Designing a nanobody against a Methylobacterium PIN domain-containing protein

Target sequence: MIGLDTNVLLRWLVDETVWPVDNPEQVADATRILSDPNERFFVNTVVLAEVVWVLNKPLQQRKSVLVDLLRRLIEASNVEIERRDAAADAIARFAAGGGGFSDHLIGAINRHGGCDTTLTFDRKAVQAADFTRLGPTS

Starting nanobody, numbered sequentially along the chain: EVQLVESGGGQVETGGSLRLSCQASGSTSSILVMAWFRQRPGKEREFVATIMWGDGSTTYGSSVKGRFTISRDNAKSTVYLQMNSLKPEDTAVYYCYAFGRIEDSWGQGTQVTVSS

This is the structural model for those sequences.
Amino acid sequence: MIGLDTNVLLRWLVDETVWPVDNPEQVADATRILSDPNERFFVNTVVLAEVVWVLNKPLQQRKSVLVDLLRRLIEASNVEIERRDAAADAIARFAAGGGGFSDHLIGAINRHGGCDTTLTFDRKAVQAADFTRLGPTS
Amino acid sequence: EVQLVESGGGQVETGGSLRLSCQASGSTSSILVMAWFRQRPGKEREFVATIMWGDGSTTYGSSVKGRFTISRDNAKSTVYLQMNSLKPEDTAVYYCYAFGRIEDSWGQGTQVTVSS
């Protein structure tokens, strides 16, 4: 089983009609490697969060595109996702409404790990619904 | 495609209970996660509860934890929300949501009104 870094995974997930590709050999290589029927691949939660950050911030992709790519990733038969149930929970809640993917992922991992809540100072993180804000509101 | 139909909404006094149902039809084998959301008057839609379709694990929003219980009947493709110790701030339209392998789906919503 082979671990995937974010840049390999992005080349596999990228649709060239969605954003420009300056290295088509890497896209072809990623496609060939991940099409091997005799190999299985592993994506950890750090890579999952980084993929979404890269697509959202520098590549400016809409939430619907992010959700569609995450759906493809989690349903790929040759890809093992670290804490798949927590990831699916996070993706579903991200797709359904407010809050960033990283906050949903942190909350979901903690919930599936047995936590009642996740503490935060961040006002934005409360949108994930499992977070408890600390400190004064003003 | 998955279609969702909520039922069980209505008016109840503070401290009362209601049970919402959400029946899924169509491509129900594609469902990964089901959830309840609500939209309170003048507020954005907010998360209430989630149930994982595979292992049945559940999560709750902090404002409803301990009072609400999400459950499922896989044979009927139905999800329930048992709402106990209801408060006026629980007054909202409650939406069923299904996240699937291909697409997600929303119900039309059911009104819950908690009178003081």
């Amino acid at each position: 089983m082979i671990g995937l870094d974010t840049n390999v995974l992005l080349r596999w997930l990228v649709d060239e009609t969605v954003w420009p590709v300056d290295n088509p050999e890497q896209v072809a290589d990623a496609t060939r490697i991940l099409s091997d029927p005799n190999e299985r691949f592993f994506v950890n939660t750090v890579v999952l969060a980084e993929v979404v950050w890269v697509l959202n911030k520098p590549l400016q992709q809409r939430k619907s595109v992010l959700v569609d790519l995450l759906r493809r990733l989690i349903e790929a038969s040759n890809v093992e996702i670290e804490r798949r149930d927590a990831a699916a929970d996070a993706i579903a809640r991200f797709a359904a409404g407010g809050g960033g993917f990283s906050d949903h992922l942190i909350g979901a991992i903690n919930r599936h790990g047995g936590c009642d809540t996740t503490l935060t100072f961040d006002r934005k993180a409360v949108q994930a619904a499992d977070f408890t804000r600390l400190g004064p509101t003003s | 495609e998955v279609q969702l139909v909520e039922s069980g909404g209505g008016q109840v006094e503070t401290g009362g209970s209601l049970r919402l149902s959400c029946q899924a039809s169509g491509s129900t084998s594609s469902i990964l996660v089901m959830a309840w959301f609500r939209q309170r008057p003048g507020k954005e839609r907010e998360f209430v509860a989630t149930i994982m379709w595979g292992d049945g694990s559940t999560t709750y929003g902090s404002s409803v934890k301990g009072r609400f219980t999400i459950s499922r009947d896989n044979a009927k493709s139905t999800v329930y929300l048992q709402m106990n110790s209801l408060k006026p701030e629980d007054t909202a339209v409650y939406y069923c949501y299904a996240f699937g392998r291909i697409e997600d789906s929303w119900g039309q919503g059911t009104q819950v009104t908690v009178s003081s």

All structures and binding outcomes here are computer predictions, not measurements.

The first round makes the swap M52→N in the binder's CDR2, where methionine rests against the target's D85 and D89. Is this predicted to be a favourable change for binding?

Result: Yes, favourable, and this design becomes the template for further swaps. N52 only grazes target D85 and A88, so extra packing does not explain the gain. A small polar amide may suit this acidic patch better than a long, greasy side chain.

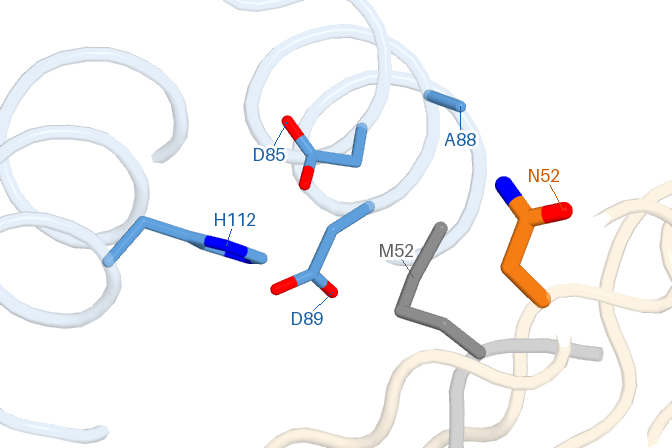
M52→N near target D85, A88 and D89, with the old side chain in gray, the new one in orange and target residues in blue. In every panel, a dashed line is a polar contact in that particular model; a bond that most other predictions lack is treated as absent in the text.

The next round combines S57→D in CDR2 with Y97→F and D104→Y in CDR3. S57 brushes target D85, Y97 lies against target A96, and D104 skims target R71 and A95. Is this version predicted to bind better than the template?

Result: No, it is a far poorer binder in the model, which finds no reliable pose. An aspartate at 57 could repel target D85, though the three swaps cannot be judged separately.

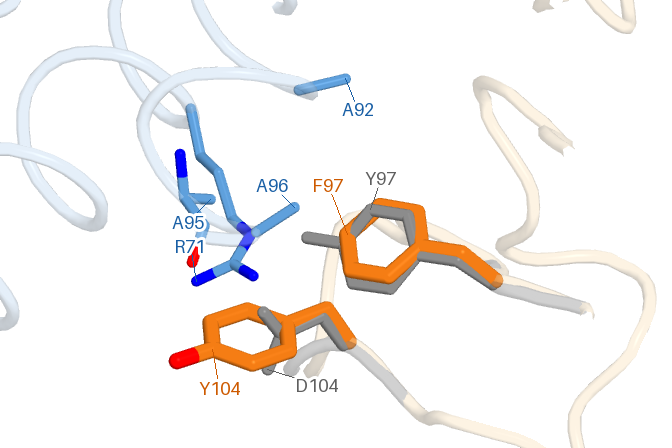
D104→Y and Y97→F laid onto the template's pose, with target R71, A92, A95 and A96.

Now take S57→N, Y97→P and R101→Y together. S57 and Y97 sit by target D85 and A96 as before, while R101 in CDR3 forms a salt bridge with target E75. Is the binder expected to become less sticky?

Result: Yes, much less sticky by prediction, so the template stays. The model cannot place this variant with confidence. Tyrosine cannot make the salt bridge, and proline removes an aromatic ring while restricting the backbone. Either could contribute.

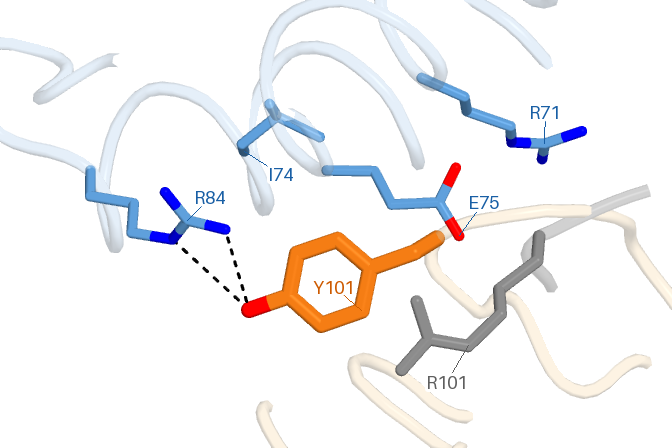
R101→Y with target R71, I74, E75 and R84.

This round pairs L32→I in CDR1 with E103→D in CDR3. L32 leans on target E75, and E103 makes only glancing contact with target R71. Which label fits the predicted effect: beneficial, detrimental or neutral?

Result: Beneficial, and both swaps enter the template. I32 still leans on E75 and D103 still grazes R71, so the contacts do not reveal the cause. Both swaps keep their chemistry and adjust shape, which may refine the fit.

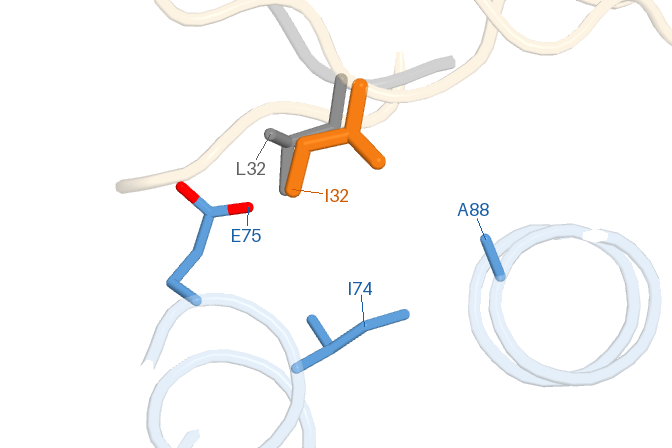
L32→I with target I74, E75 and A88.

Next come D55→G in CDR2 and Y97→F and F99→L in CDR3. D55 sits close to the like-charged target D85. Y97 covers target A92 and A96, and F99 spans target V67, R71, I91, A92 and A95. How is the computed thermodynamic favourability of binding affected?

Result: It goes up, and the template takes all three swaps. G55 has no lasting target contact, F97 adds A95 to its partners, and L99 keeps just I91 and A92. Binder S57 gains a hydrogen bond to target D85, and the backbone of binder D103 gains one to target R71. Relieving charge repulsion and placing a fully nonpolar ring on the alanines are both plausible reasons. Y97→F also appears in the second round's poorer design, so the accompanying swaps matter.

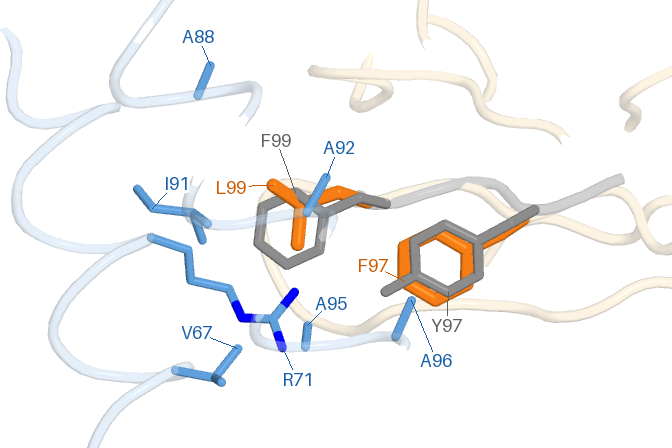
F99→L and Y97→F with target V67, R71, I91, A92, A95 and A96.

Consider I32→V, S57→K and D103→W. I32 rests on target E75, S57 hydrogen bonds to target D85, and the D103 backbone bonds to target R71. Is the combination predicted to favour binding?

Result: No, it is strongly unfavourable, with no dependable pose, and the template is kept. Lysine might seem a natural partner for D85, but it may be too long to replace serine. The bulky tryptophan or the smaller valine could also be responsible.

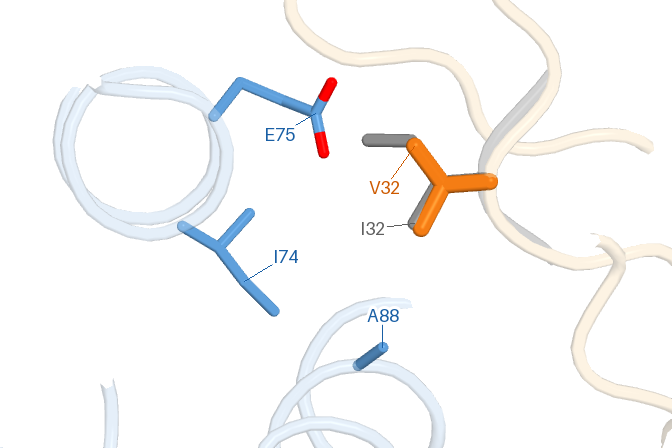
I32→V laid onto the template's pose, with target I74, E75 and A88.

Here the swap is I102→S in CDR3, where isoleucine hydrogen bonds to target R71 through its backbone. Does the model make this a better binder than the template?

Result: No, they are on par, and I102 stays. S102 lightly touches target D68 and R71, without the earlier hydrogen bond. Neither that bond nor the hydrophobic side chain seems essential.

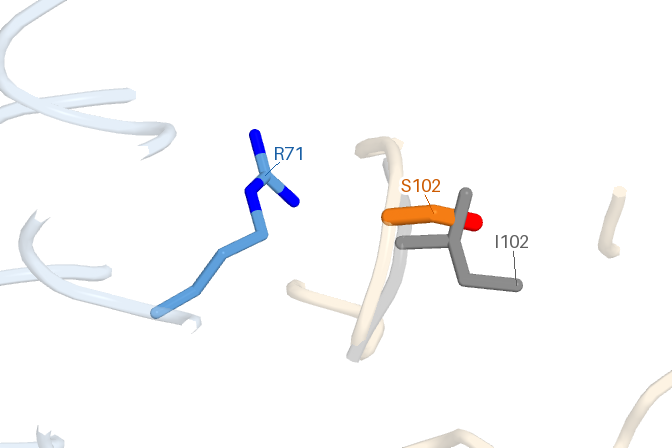
I102→S with target R71.

Now I32→V is tried alone, taking one carbon from the CDR1 side chain that rests on target E75. Does predicted stickiness fall?

Result: Yes, the binder is less sticky in the model, so I32 stays. V32 only skims target E75 and A88, and binder D103 loses its backbone bond to target R71. Valine is probably too short to fill the space against the target helix. This swap may therefore explain part of the sixth round's loss.

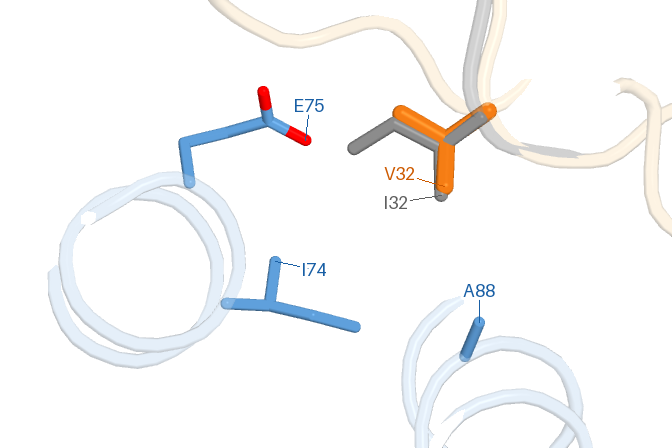
I32→V with target I74, E75 and A88.

The following round joins N52→L in CDR2 with G100→P and D104→S in CDR3. In the current template, N52 sits against target D85 and hydrogen bonds to its backbone. The G100 backbone bonds to target R71, and D104 brushes target R71 and A95. Is the predicted effect beneficial, detrimental or neutral?

Result: Severely detrimental, and the swaps are dropped. No trustworthy pose emerges. Leucine returns a greasy side chain to the acidic patch and cannot replace the amide's hydrogen bond. Proline may also distort CDR3 where it meets R71.

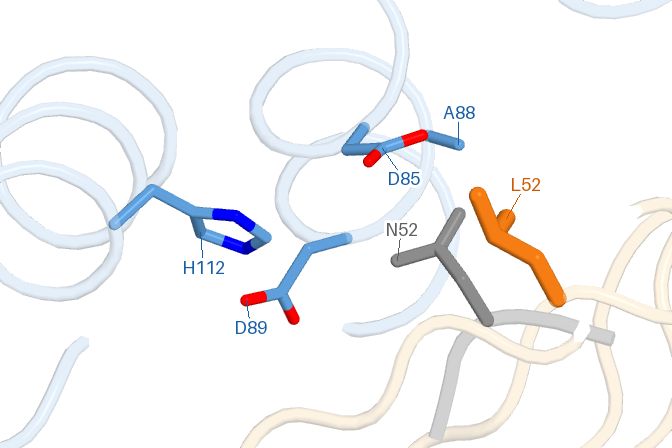
N52→L with target D85, A88, D89 and H112.

Then comes G55→Y, at a CDR2 position where glycine has no persistent contact with the target. What happens to the computed favourability of binding?

Result: It goes down sharply, and the template keeps glycine. Y55 does settle against target D85, and binder F47 reaches target A129. However, two hydrogen bonds disappear: binder N52 to the backbone of target D85, and binder S62 to target D130. The large ring probably shifts the binder, trading well-placed polar bonds for less useful contact.

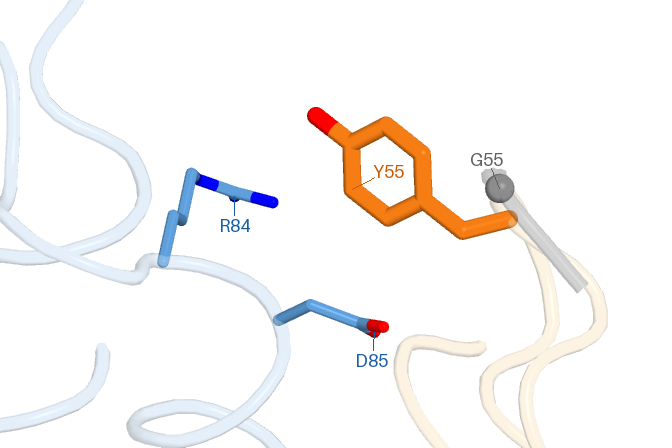
G55→Y with target R84 and D85.

The swap L99→F restores the starting residue in CDR3, where leucine nestles against target I91 and A92. Is this a favourable change in the prediction?

Result: It is neutral, neither favourable nor harmful, and L99 stays. F99 adds contact with target R71 and A95, but binder D103 loses its backbone bond to R71, so the effects may cancel. This suggests that the fifth round's gain owes more to D55→G, Y97→F or both.

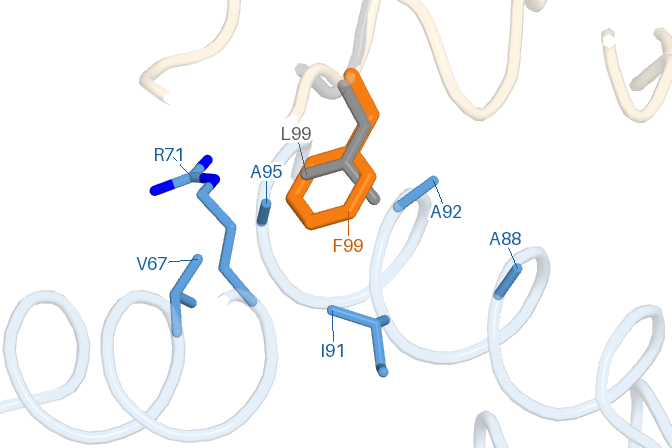
L99→F with target R71, I91, A92 and A95.

Take I32→H with D103→Q. I32 is the CDR1 contact with target E75, and D103 offers its backbone to target R71. Is this version expected to bind better than the template?

Result: No, it is predicted to be a far poorer binder and is set aside. Its pose is too uncertain to read. A flat, polar histidine may fit badly where isoleucine sits, and glutamine removes a negative charge near R71.

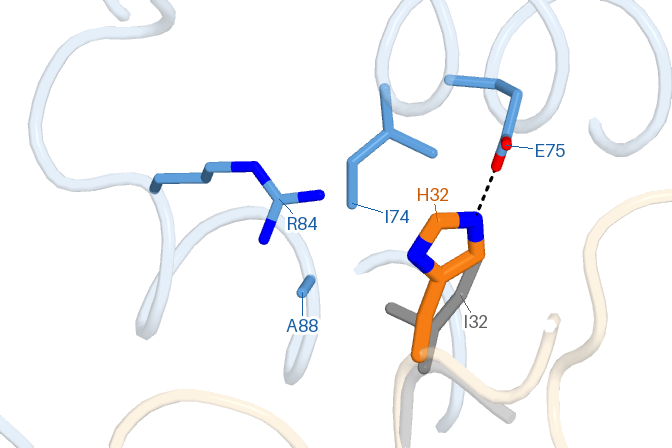
I32→H with target I74, E75, R84 and A88.

Another round combines I32→T, G55→A and S57→G. I32 lies on target E75, G55 stays mostly clear of the target, and S57 hydrogen bonds to target D85. Does the modelled binder become less sticky?

Result: Yes, far less sticky, so the template is unchanged. The model settles on no convincing pose. Threonine is about as short as valine and more polar, glycine at 57 lacks the hydroxyl for D85, and alanine at 55 may strain the loop. Their separate costs are unknown.

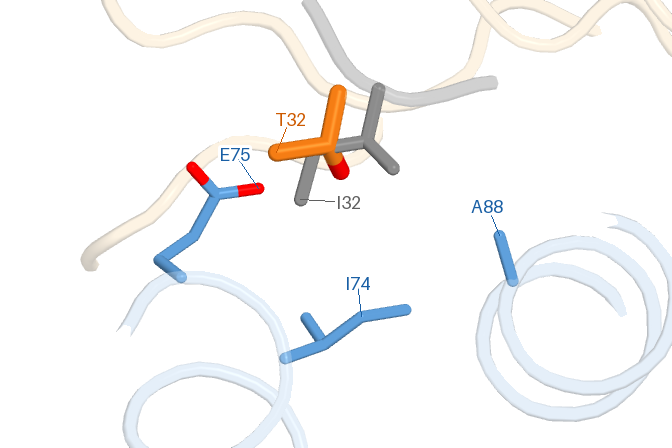
I32→T with target I74, E75 and A88.

Now V33→A in CDR1 accompanies I102→F in CDR3. V33 fits against target A88 and A92, and the I102 backbone bonds to target R71. Would you label the predicted effect beneficial, detrimental or neutral?

Result: Highly detrimental, and neither swap is kept. No reliable pose is found. Shrinking V33 probably leaves a gap over the two alanines. Position 102 accepts serine, but that does not show it has room for a ring, so either swap could be at fault.

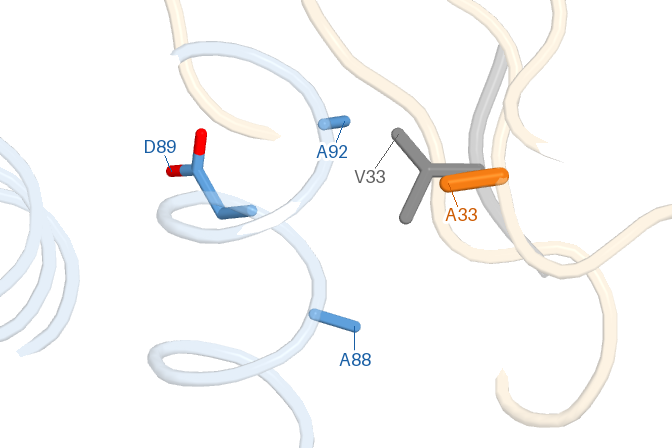
V33→A with target A88, D89 and A92.

This round makes I32→R, T59→P and R101→S. I32 and R101 both lie against target E75, while T59 in CDR2 hydrogen bonds to target D89 and rests on target R111 and H112. Which way does the computed favourability of binding move?

Result: It goes down steeply, leaving the template in place. The model cannot dock the variant with confidence. Proline lacks the hydroxyl for D89 and may disrupt the strand, while an arginine at 32 may not make up for the one lost at 101.

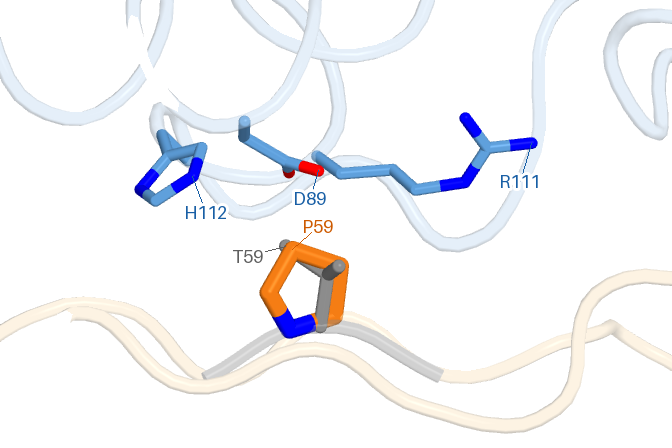
T59→P laid onto the template's pose, with target D89, R111 and H112.

Consider three CDR3 swaps: F97→Y, L99→A and D103→E. F97 covers target A92, A95 and A96, L99 meets target I91 and A92, and the D103 backbone bonds to target R71. Is this set predicted to be favourable?

Result: No, it is very unfavourable, lacks a credible pose and is discarded. Y97 and E103 both occur in earlier templates, which casts suspicion on A99, though it is not tested alone. Alanine is probably too small to cover the patch that leucine or phenylalanine fills.

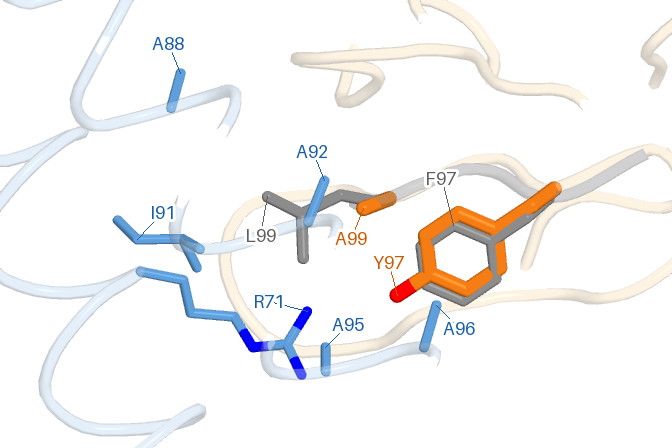
F97→Y and L99→A laid onto the template's pose, with target I91, A92, A95 and A96.

The swap I102→V shortens a CDR3 residue whose backbone bonds to target R71. Is the variant a better predicted binder than the template?

Result: No, they are on par, and the template keeps I102. Like serine, V102 only brushes target D68 and R71, again suggesting that this side chain contributes little.

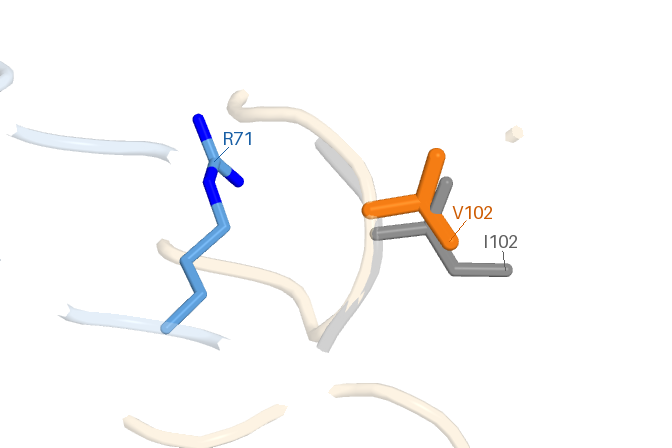
I102→V with target R71.

The best design overall is the template from the fifth round, carrying L32→I, M52→N, D55→G, Y97→F, F99→L and E103→D. It is predicted to bind far better than the starting nanobody, and its modelled interface is confident.

Final sequence: EVQLVESGGGQVETGGSLRLSCQASGSTSSIIVMAWFRQRPGKEREFVATINWGGGSTTYGSSVKGRFTISRDNAKSTVYLQMNSLKPEDTAVYYCFALGRIDDSWGQGTQVTVSS

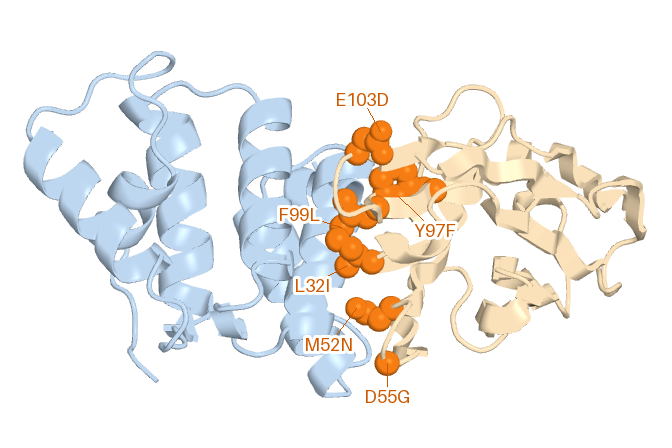
The final complex, with the target in pale blue, the binder in pale orange and the side chains that differ from the start as orange spheres.

The predictions favour a binder that covers the target's helical patch of A88, I91, A92, A95 and A96 with nonpolar side chains. Binder V33, F97 and L99 do this, helped by framework F37 and W106. Leucine and phenylalanine serve equally at 99.

At the target's acidic D85 and D89, the model favours small, neutral hydrogen-bonding residues: binder T50, N52, S57 and T59, with glycine at 55. Beyond them, binder S62 and K65 meet the target's loop residues D130 and D116. Against target E75, the best design places isoleucine at 32 and arginine at 101. Target R71 bonds to the CDR3 backbone at 100, 102 and 103, and position 102 tolerates isoleucine, valine or serine.

The clearest predicted penalties come from shortening I32 to valine and putting a bulky tyrosine at 55. With less certainty, since these swaps come in combinations, the predictions also discourage negative charge beside target D85, prolines at contact positions, and trimming binder V33 or L99 to alanine.